Student: The target is a bacterial MafI family immunity protein: MNTFEEKFRILLIELGPSLTAMDLQQVQELVDANELGVAFENFCTQLFERDAVSSRDQLDQIVTLGAAMGISQEYWNHLVAT

The starting antibody Fv, numbered sequentially along each chain, is: VH: QVQLQESGPGLVKPSETLSLTCTVSGGSVSSSGSRSGWIRQPPGKGLEWIGSINYGGRTYYNPSLKSRVTISVDTSKNQFSLKMNSMTAADTAVYYCARRGGYYSGGRFRFVFHQLEYWGQGTLVTVSS VL: QSALTQPPSVSGAPGQRVAISCTGSSANIGAGNSVHWYQQLPRTAPKLLIYGTNKRPSGVPDRFSGSQSGTSASLVITGLQPEDEADYFCQSYDSPARSAVFGTGTKVTVL

The predicted pose of the binder on its target:
């Protein structure tokens, strides 16, 4: 299991309650299929569309993972942290 | 293929409420990640975003129009609608419905944030007494 | 409330290169929000031409390209053809207003 997948699955556990069970399952299926970039874009989009609120540490991890994957900051730059 | 079709009156009297409906085919208004919206274009002028509604029912409105606009969805008819109160001659425009697109990678749909891939043909709404 | 600023018109002869600027602010393009471009032929609905700043939907020729830097974006048409005569609109997302924002539009004339 690579380091990006491991850290991403931790975020899914921690922020998954902010999503519906169906939406979380869809993101998990993409991770399981090794579509990490698509999964991450979907996850960030769902967090935004559900008005999820993350901790600062969680948002920092999202930014770190997204940047490392070369994903546009547009997917996370509207997310809210406390 | 997703297709959109606007319907509603072409003529509205000043001060009355505009009511338009967009029927979606080839996709669901409630599918995960969908966002459906309304744009208008006065004759000979540019495009103005009115607002949108996402698959969870959350609405987003142009701040300059927000006090007069309601966007809603009817999942049983696979439609979304626009109501705009207090119409004036300045509201005469072609009204478009539109929907966010994306693309597939590895058999999975990927979102392209805020882009509008699918458009209806547009319907002219004239505000005249 | 603020539209993205585009030149009202640009023109070129067949085969030439034209560029259309799209100028925003730190609230939209400068916030890192991507820019999309729409082509509107006379009496038709807009058609998505460029998305995600520089990506082409299937069926859009590679003579159309887009870029973004700072608070601005650009659409470039190389090898200009008569059918490219249309109105072109940029669009981004304004983060504080939580809304889509369109450019003022540019008419491309083929001489």
């Amino acid at each position: 299991m690579n380091t990006f997948e491991e850290k991403f699955r931790i975020l899914l556990i921690e922020l998954g309650p902010s999503l519906t069970a169906m939406d979380l399952q869809q993101v998990q299926e993409l991770v399981d299929a090794n579509e990490l970039g698509v999964a991450f874009e979907n996850f960030c989009t769902q967090l935004f569309e559900r008005d999820a609120v993350s901790s600062r540490d969680q948002l920092d991890q999202i930014v770190t993972l997204g940047a490392a994957m070369g994903i546009s900051q547009e997917y996370w730059n509207h997310l809210v942290a406390t | 293929q997703v297709q959109l079709q606007e319907s509603g009156p072409g003529l509205v009297k000043p001060s009355e409420t505009l009511s338009l409906t967009c029927t979606v085919s080839g996709g669901s208004v409630s599918s995960s990640g969908s966002r459906s919206g309304w744009i208008r274009q006065p004759p000979g002028k540019g495009l103005e975003w009115i607002g949108s509604i996402n698959y969870g029912g959350r609405t987003y409105y142009n701040p300059s129009l927000k006090s007069r606009v309601t966007i809603s969805v009817d999942t049983s008819k696979n439609q979304f609608s626009l109501k705009m109160n207090s119409m004036t001659a300045a509201d005469t425009a072609v009204y478009y419905c539109a929907r966010r697109g994306g693309y597939y990678s590895g058999g999975r749909f990927r979102f392209v944030f805020h882009q509008l891939e699918y458009w209806g043909q547009g319907t002219l709404v004239t505000v005249s007494s | 409330q603020s539209a993205l600023t585009q030149p009202p018109s640009v023109s070129g002869a067949p085969g030439q290169r034209v560029a259309i600027s799209c100028t925003g602010s730190s609230a939209n393009i400068g916030a890192g929000n991507s820019v999309h471009w729409y082509q509107q032929l006379p009496r038709t609905a807009p058609k998505l031409l460029i998305y995600g700043t520089n990506k082409r939907p299937s069926g859009v020729p590679d003579r159309f390209s887009g870029s973004q830097s700072g608070t601005s974006a650009s659409l470039v048409i190389t090898g200009l053809q008569p059918e490219d005569e249309a109105d072109y609109f940029c669009q981004s997302y304004d983060s504080p207003a939580r809304s889509a924002v369109f450019g003022t539009g540019t008419k491309v004339t083929v001489l």

All structures and binding effects here are computed predictions, not measurements.

Which way do H:Y60K and H:F113P shift affinity?

Tutor: Upward; predicted affinity rises. On the heavy chain, H:Y60 only grazes the target's E49 (target residues take no prefix), whereas H:K60 lies against F48 and forms a salt bridge with D51. H:P113 trades the phenylalanine's contacts with F48 and H78 for Y75, keeping E74. The new charge pair plausibly helps, though neither change is isolated. This design becomes the reference, on which further changes build.

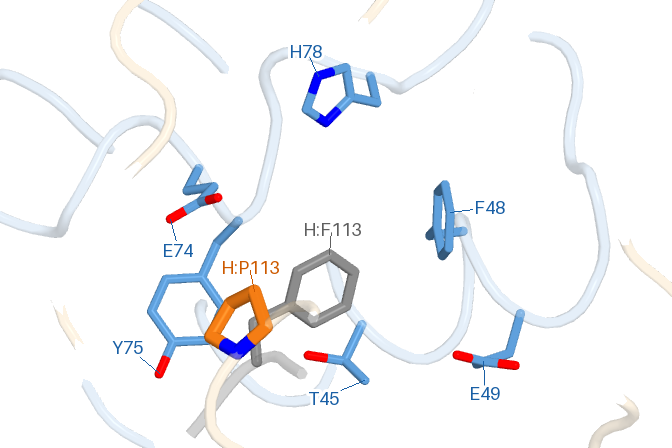
H:F113P near F48, E74, Y75 and H78, with the old side chain gray, the new orange and target residues blue. Throughout, dashed lines are the polar contacts of just the one model drawn; the text counts only contacts that most of the models share.

Student: Would the light-chain changes L:G32S and L:S95F hurt the binder's grip?

Tutor: No, predicted binding holds about steady. L:S32 meets Q73 and L:F95 covers N77 and H78, but H78 loses its hydrogen bonds with L:S95 and L:N33. The gains and losses may cancel, and the reference stays.

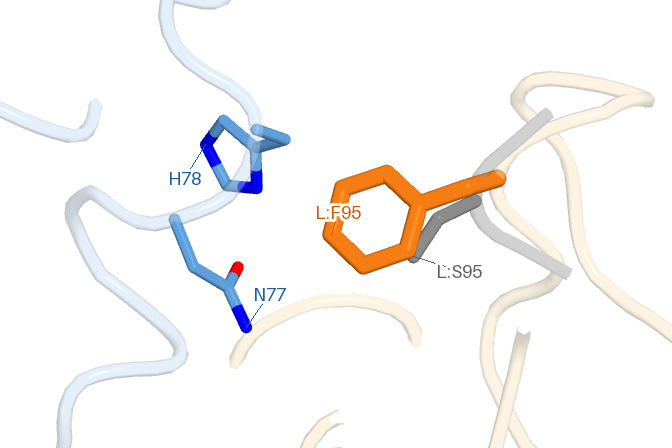
L:S95F beside N77 and H78.

Student: Do H:N54H and H:R108Y compromise recognition?

Tutor: No, modelled recognition improves. H:N54 hydrogen-bonds to E49, whereas histidine bonds to D23 and Q46 while resting against E49 and R50, perhaps tying more of this polar patch together. H:Y108 keeps contact with L30 and V38 and adds E35. Both changes enter the reference.

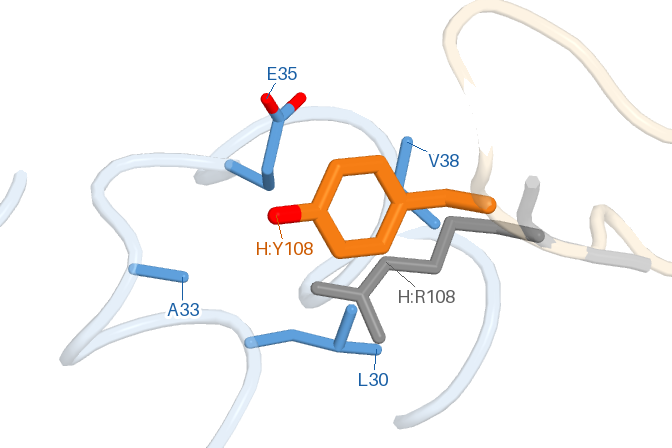
H:R108Y among L30, E35 and V38.

Student: Where does affinity go with H:H54N and H:P113F?

Tutor: Downward, by prediction. Asparagine returns to bonding E49 and gives up D23 and Q46. Phenylalanine adds contacts with T45 and F48, so touching more of the target is apparently not enough. Neither reversion is kept.

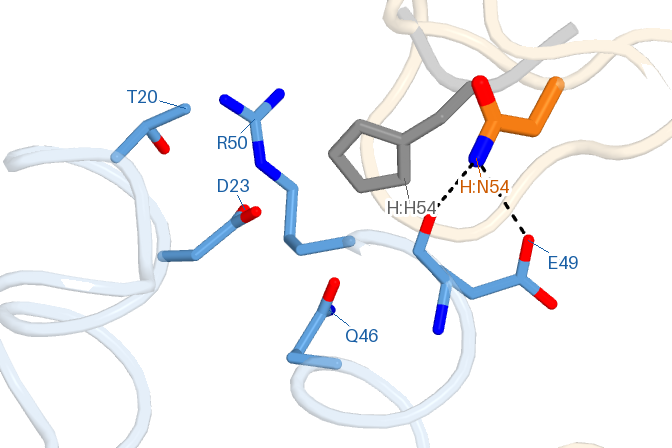
H:H54N near D23, Q46, E49 and R50.

Student: Would H:R110T with H:H114F loosen the grip?

Tutor: Yes, binding is expected to weaken. Threonine still touches V38 but loses arginine's salt bridge with E41. H:F114 extends from F48 to E74 and H78, which may not repay the missing charge pair. The reference stands.

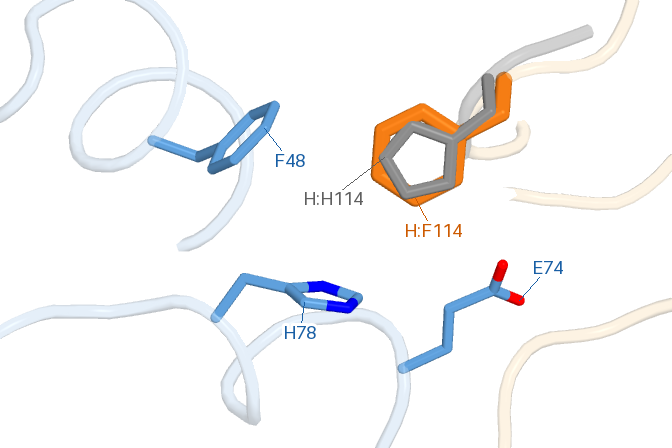
H:H114F beside F48, E74 and H78.

Student: Does recognition suffer with H:K60Y and H:Y108R?

Tutor: Yes, severely in the prediction, so the pair is dropped. No reliable bound arrangement emerges, leaving no new contacts to interpret. Tyrosine cannot supply lysine's salt bridge with D51, but that explanation is only an inference.

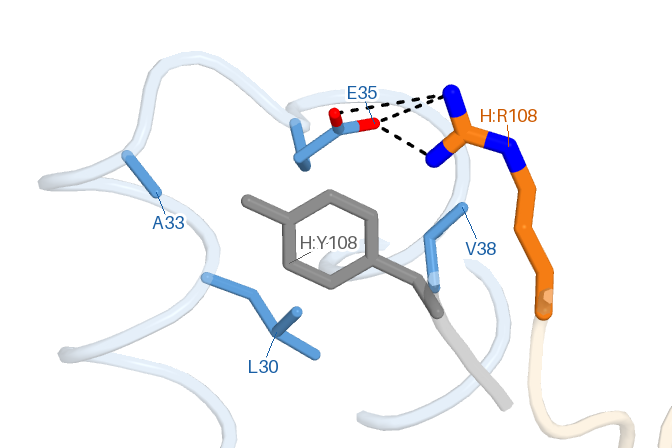
H:Y108R with L30, E35 and V38.

Student: In which direction do H:K60E and H:R100Y move affinity?

Tutor: Down; computed affinity drops. The salt bridges from H:K60 to D51 and from H:R100 to E49 both vanish. Glutamate only brushes F48, and tyrosine finds no lasting contact. This acidic patch seems to want positive partners, which the reference retains.

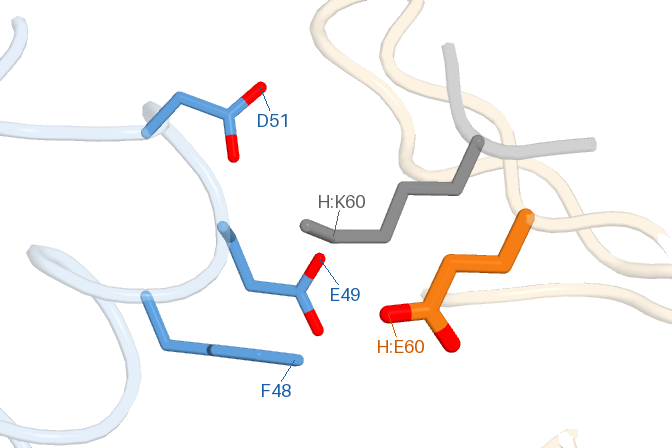
H:K60E near F48, E49 and D51.

Student: Would H:G33I and H:H54N weaken the binder's hold?

Tutor: Yes, the predicted hold weakens. The backbone hydrogen bond from H:G33 to D23 disappears, and isoleucine offers no steady replacement. Asparagine again gives up D23 and Q46, and H:S32 also loses D23. Releasing that aspartate may be the cost. Neither change stays.

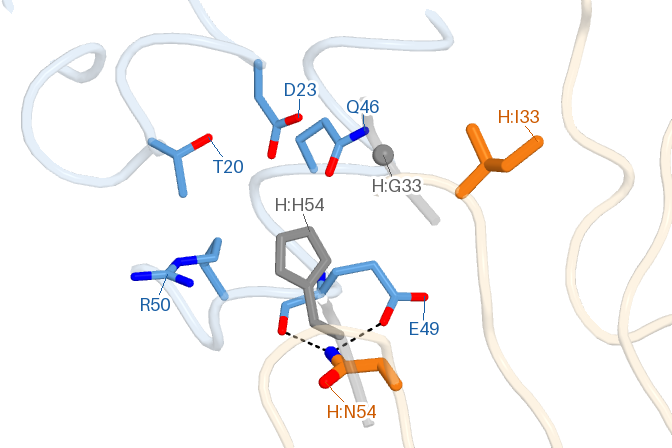
H:H54N and H:G33I near D23, Q46 and E49.

Student: Do H:H54E and L:G32Y impair recognition?

Tutor: Yes, predicted recognition is far poorer, and both are discarded. The complex is too uncertain for contacts to explain why. Glutamate might be repelled by D23 and E49, or tyrosine might crowd Q73 and E74, which glycine only skims.

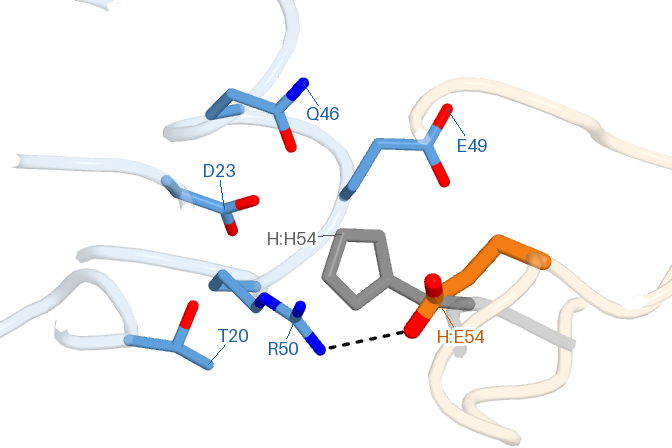
H:H54E with D23, Q46, E49 and R50.

Student: How does affinity shift with H:R58G and H:Y108F?

Tutor: Neither way; it is predicted to stay about level. Glycine removes a positive charge close to R50, but also arginine's packing and hydrogen bond there, while the H:G56 backbone picks up a bond to R50. H:F108 touches L30, E35 and V38 just as tyrosine does, suggesting the hydroxyl matters little. The reference is unchanged.

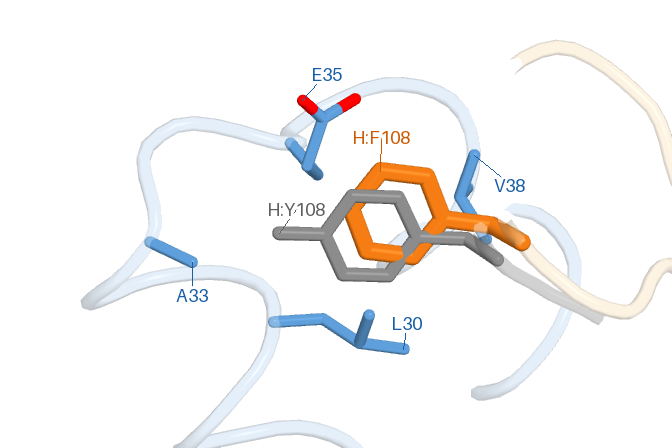
H:Y108F among L30, E35 and V38.

Student: Would H:Y108R with L:S95I hurt the grip?

Tutor: No, the modelled grip improves. Arginine's long stem keeps the contacts with L30 and V38 while its charged tip pairs with E35. L:I95 exchanges serine's hydrogen bond to H78 for packing against N77, and the L:A31 backbone gains bonds to Q73 and N77. Either change could be responsible, and both join the reference.

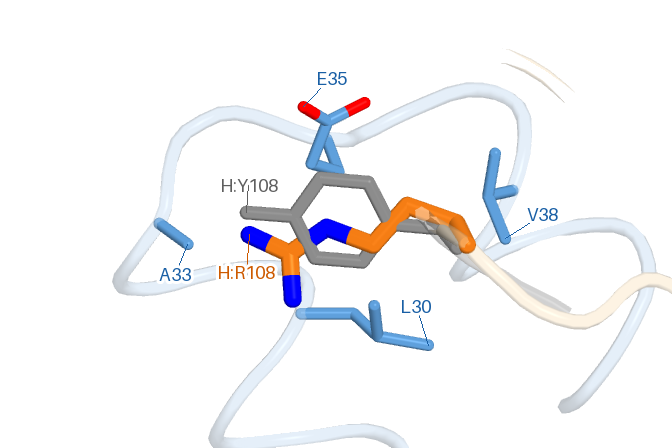
H:Y108R beside L30, E35 and V38.

Student: Do H:G33T and H:G56D compromise recognition?

Tutor: No, recognition is predicted to improve. H:G56 hardly reaches T20 and R50, whereas aspartate forms a salt bridge with R50. H:T33 loses glycine's backbone bond to D23 and has no stable contact, so the aspartate is the likelier contributor, though it is not tested alone. Both carry forward.

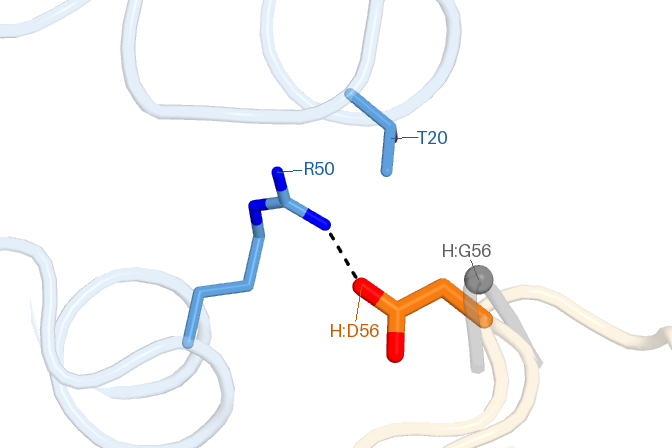
H:G56D near T20 and R50.

Student: Which way do H:H54K and L:G32A take affinity?

Tutor: Downward in the prediction, so the reference stays. Lysine keeps the bond to Q46 and gains salt bridges with D23 and E49, while alanine meets Q73. Histidine's packing against E49 and the L:A31 bond to Q73 are lost, but the contacts do not clearly explain the decline.

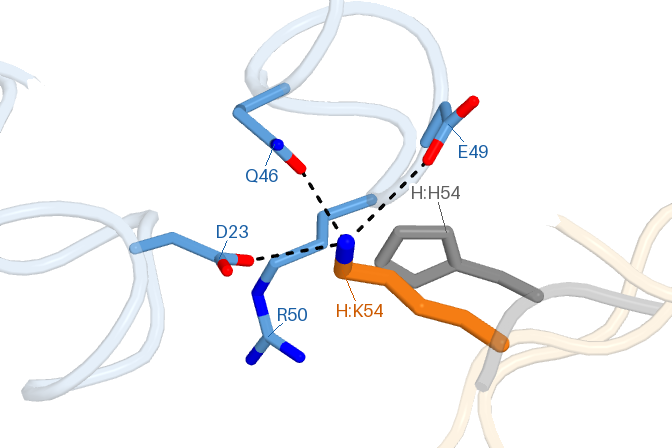
H:H54K among D23, Q46 and E49.

Student: Would H:Y55W and L:G32Q loosen the hold?

Tutor: Yes, predicted binding weakens greatly. H:Y55 hydrogen-bonds to T20 and D23 and lies against M22; tryptophan, lacking the hydroxyl, keeps only M22. L:Q32 reaches Q73, but H:S32 and H:H54 lose their bonds to Q46. A disrupted polar network is a plausible cause. Both changes are dropped.

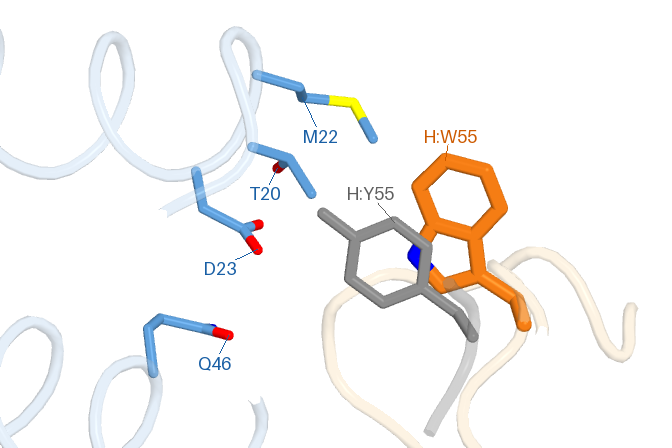
H:Y55W near T20, M22, D23 and Q46.

Student: Is recognition compromised by L:Y93N and L:I95W?

Tutor: Yes, computed recognition falls sharply. L:Y93 sits against F48 and H78, while the smaller asparagine merely grazes E74. Tryptophan adds contacts with F48 and H78 and a hydrogen bond to N77, yet seemingly cannot stand in for the tyrosine ring. Neither is kept.

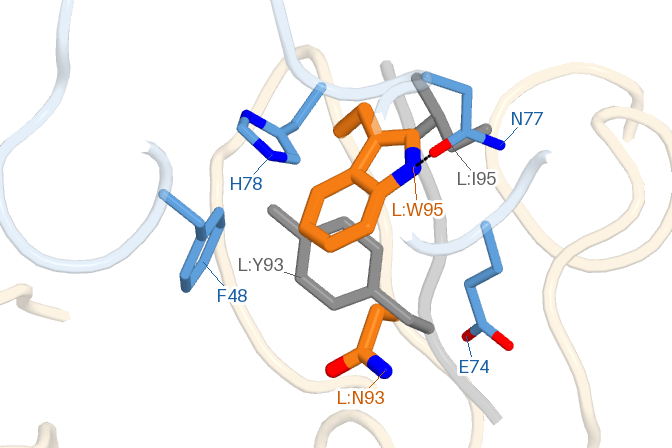
L:I95W and L:Y93N with F48, E74, N77 and H78.

Student: Where do H:F111D and L:S34A send affinity?

Tutor: Steeply downward, by prediction. Aspartate keeps the backbone bond to Y75 and hydrogen-bonds to T45, but loses phenylalanine's contact with N42 and brings negative charge to an acidic target. Alanine loses serine's side-chain bond to E74, leaving only the backbone one. Both may contribute, and the reference stands.

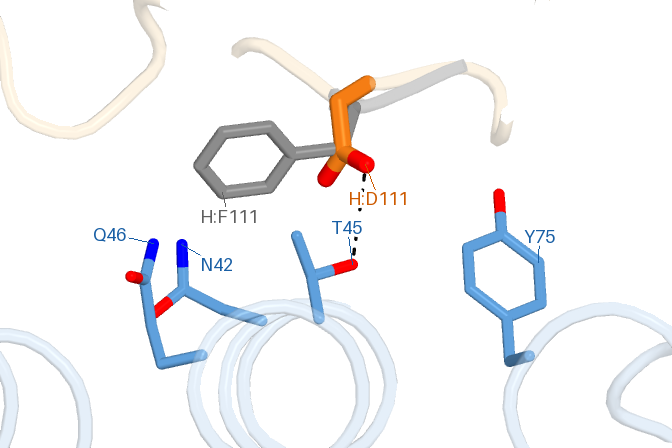
H:F111D beside N42, T45 and Y75.

Student: Would H:H54N with H:P113Y hurt the grip?

Tutor: Yes, weaker binding is expected. Asparagine loses the bond to Q46 and scarcely reaches E49. Tyrosine adds T45, F48 and H78 to proline's contacts, including a hydrogen bond to H78, but the pair still falls short and is set aside.

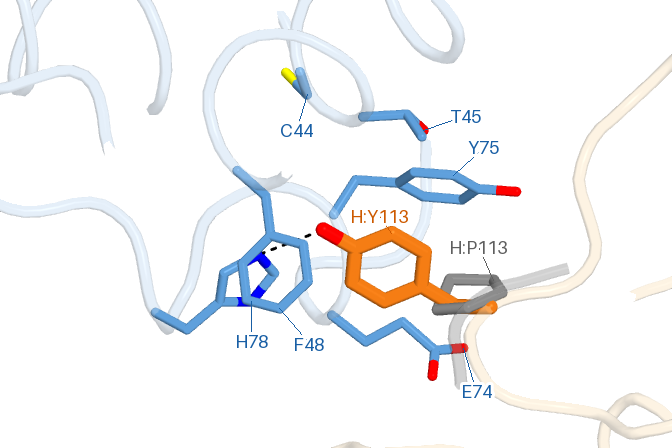
H:P113Y among T45, F48, E74, Y75 and H78.

Student: Do H:Y55W and L:G32K impair recognition?

Tutor: Yes, modelled recognition declines. Tryptophan again forfeits the bonds to T20 and D23, while lysine rests against Q73 without forming a salt bridge. The bonds to Q46 survive, perhaps explaining why the drop is smaller than with L:G32Q. The reference stays.

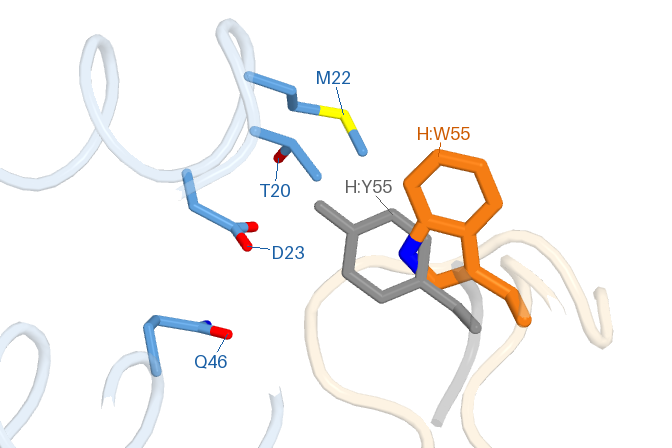
H:Y55W beside T20, M22 and D23.

Student: Which design is best overall?

Tutor: The current reference, predicted to bind far better than the start. It carries H:G33T, H:N54H, H:G56D, H:Y60K, H:F113P and L:S95I, with H:R108 restored: VH: QVQLQESGPGLVKPSETLSLTCTVSGGSVSSSTSRSGWIRQPPGKGLEWIGSIHYDGRTKYNPSLKSRVTISVDTSKNQFSLKMNSMTAADTAVYYCARRGGYYSGGRFRFVPHQLEYWGQGTLVTVSS VL: QSALTQPPSVSGAPGQRVAISCTGSSANIGAGNSVHWYQQLPRTAPKLLIYGTNKRPSGVPDRFSGSQSGTSASLVITGLQPEDEADYFCQSYDIPARSAVFGTGTKVTVL

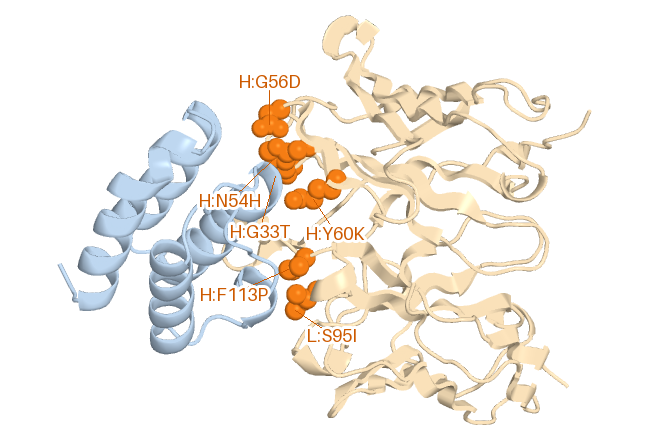
The final complex, with the target pale blue, the binder pale orange and side chains that differ from the start as orange spheres.

Student: What does this target want from a binder?

Tutor: The changes come in pairs, so individual roles are inferred, but the predictions favor matched charges: H:K60 for D51, H:R35 and H:R100 for E49, H:R108 for E35, H:R110 for E41, and acidic H:D56 for R50. They favor rings that also hydrogen-bond, H:H54 to Q46 and H:Y55 to T20 and D23. Aromatic H:F111 suits N42 and T45, and aromatic L:Y93 suits F48 and H78. Compact H:P113 and the L:S34 hydroxyl fit beside E74, with aliphatic L:I95 against N77.

They argue against acids in place of H:K60 or H:F111, against replacing H:H54 even with a lysine that adds salt bridges, and against giving up established hydrogen bonds or charge pairs for extra bulk.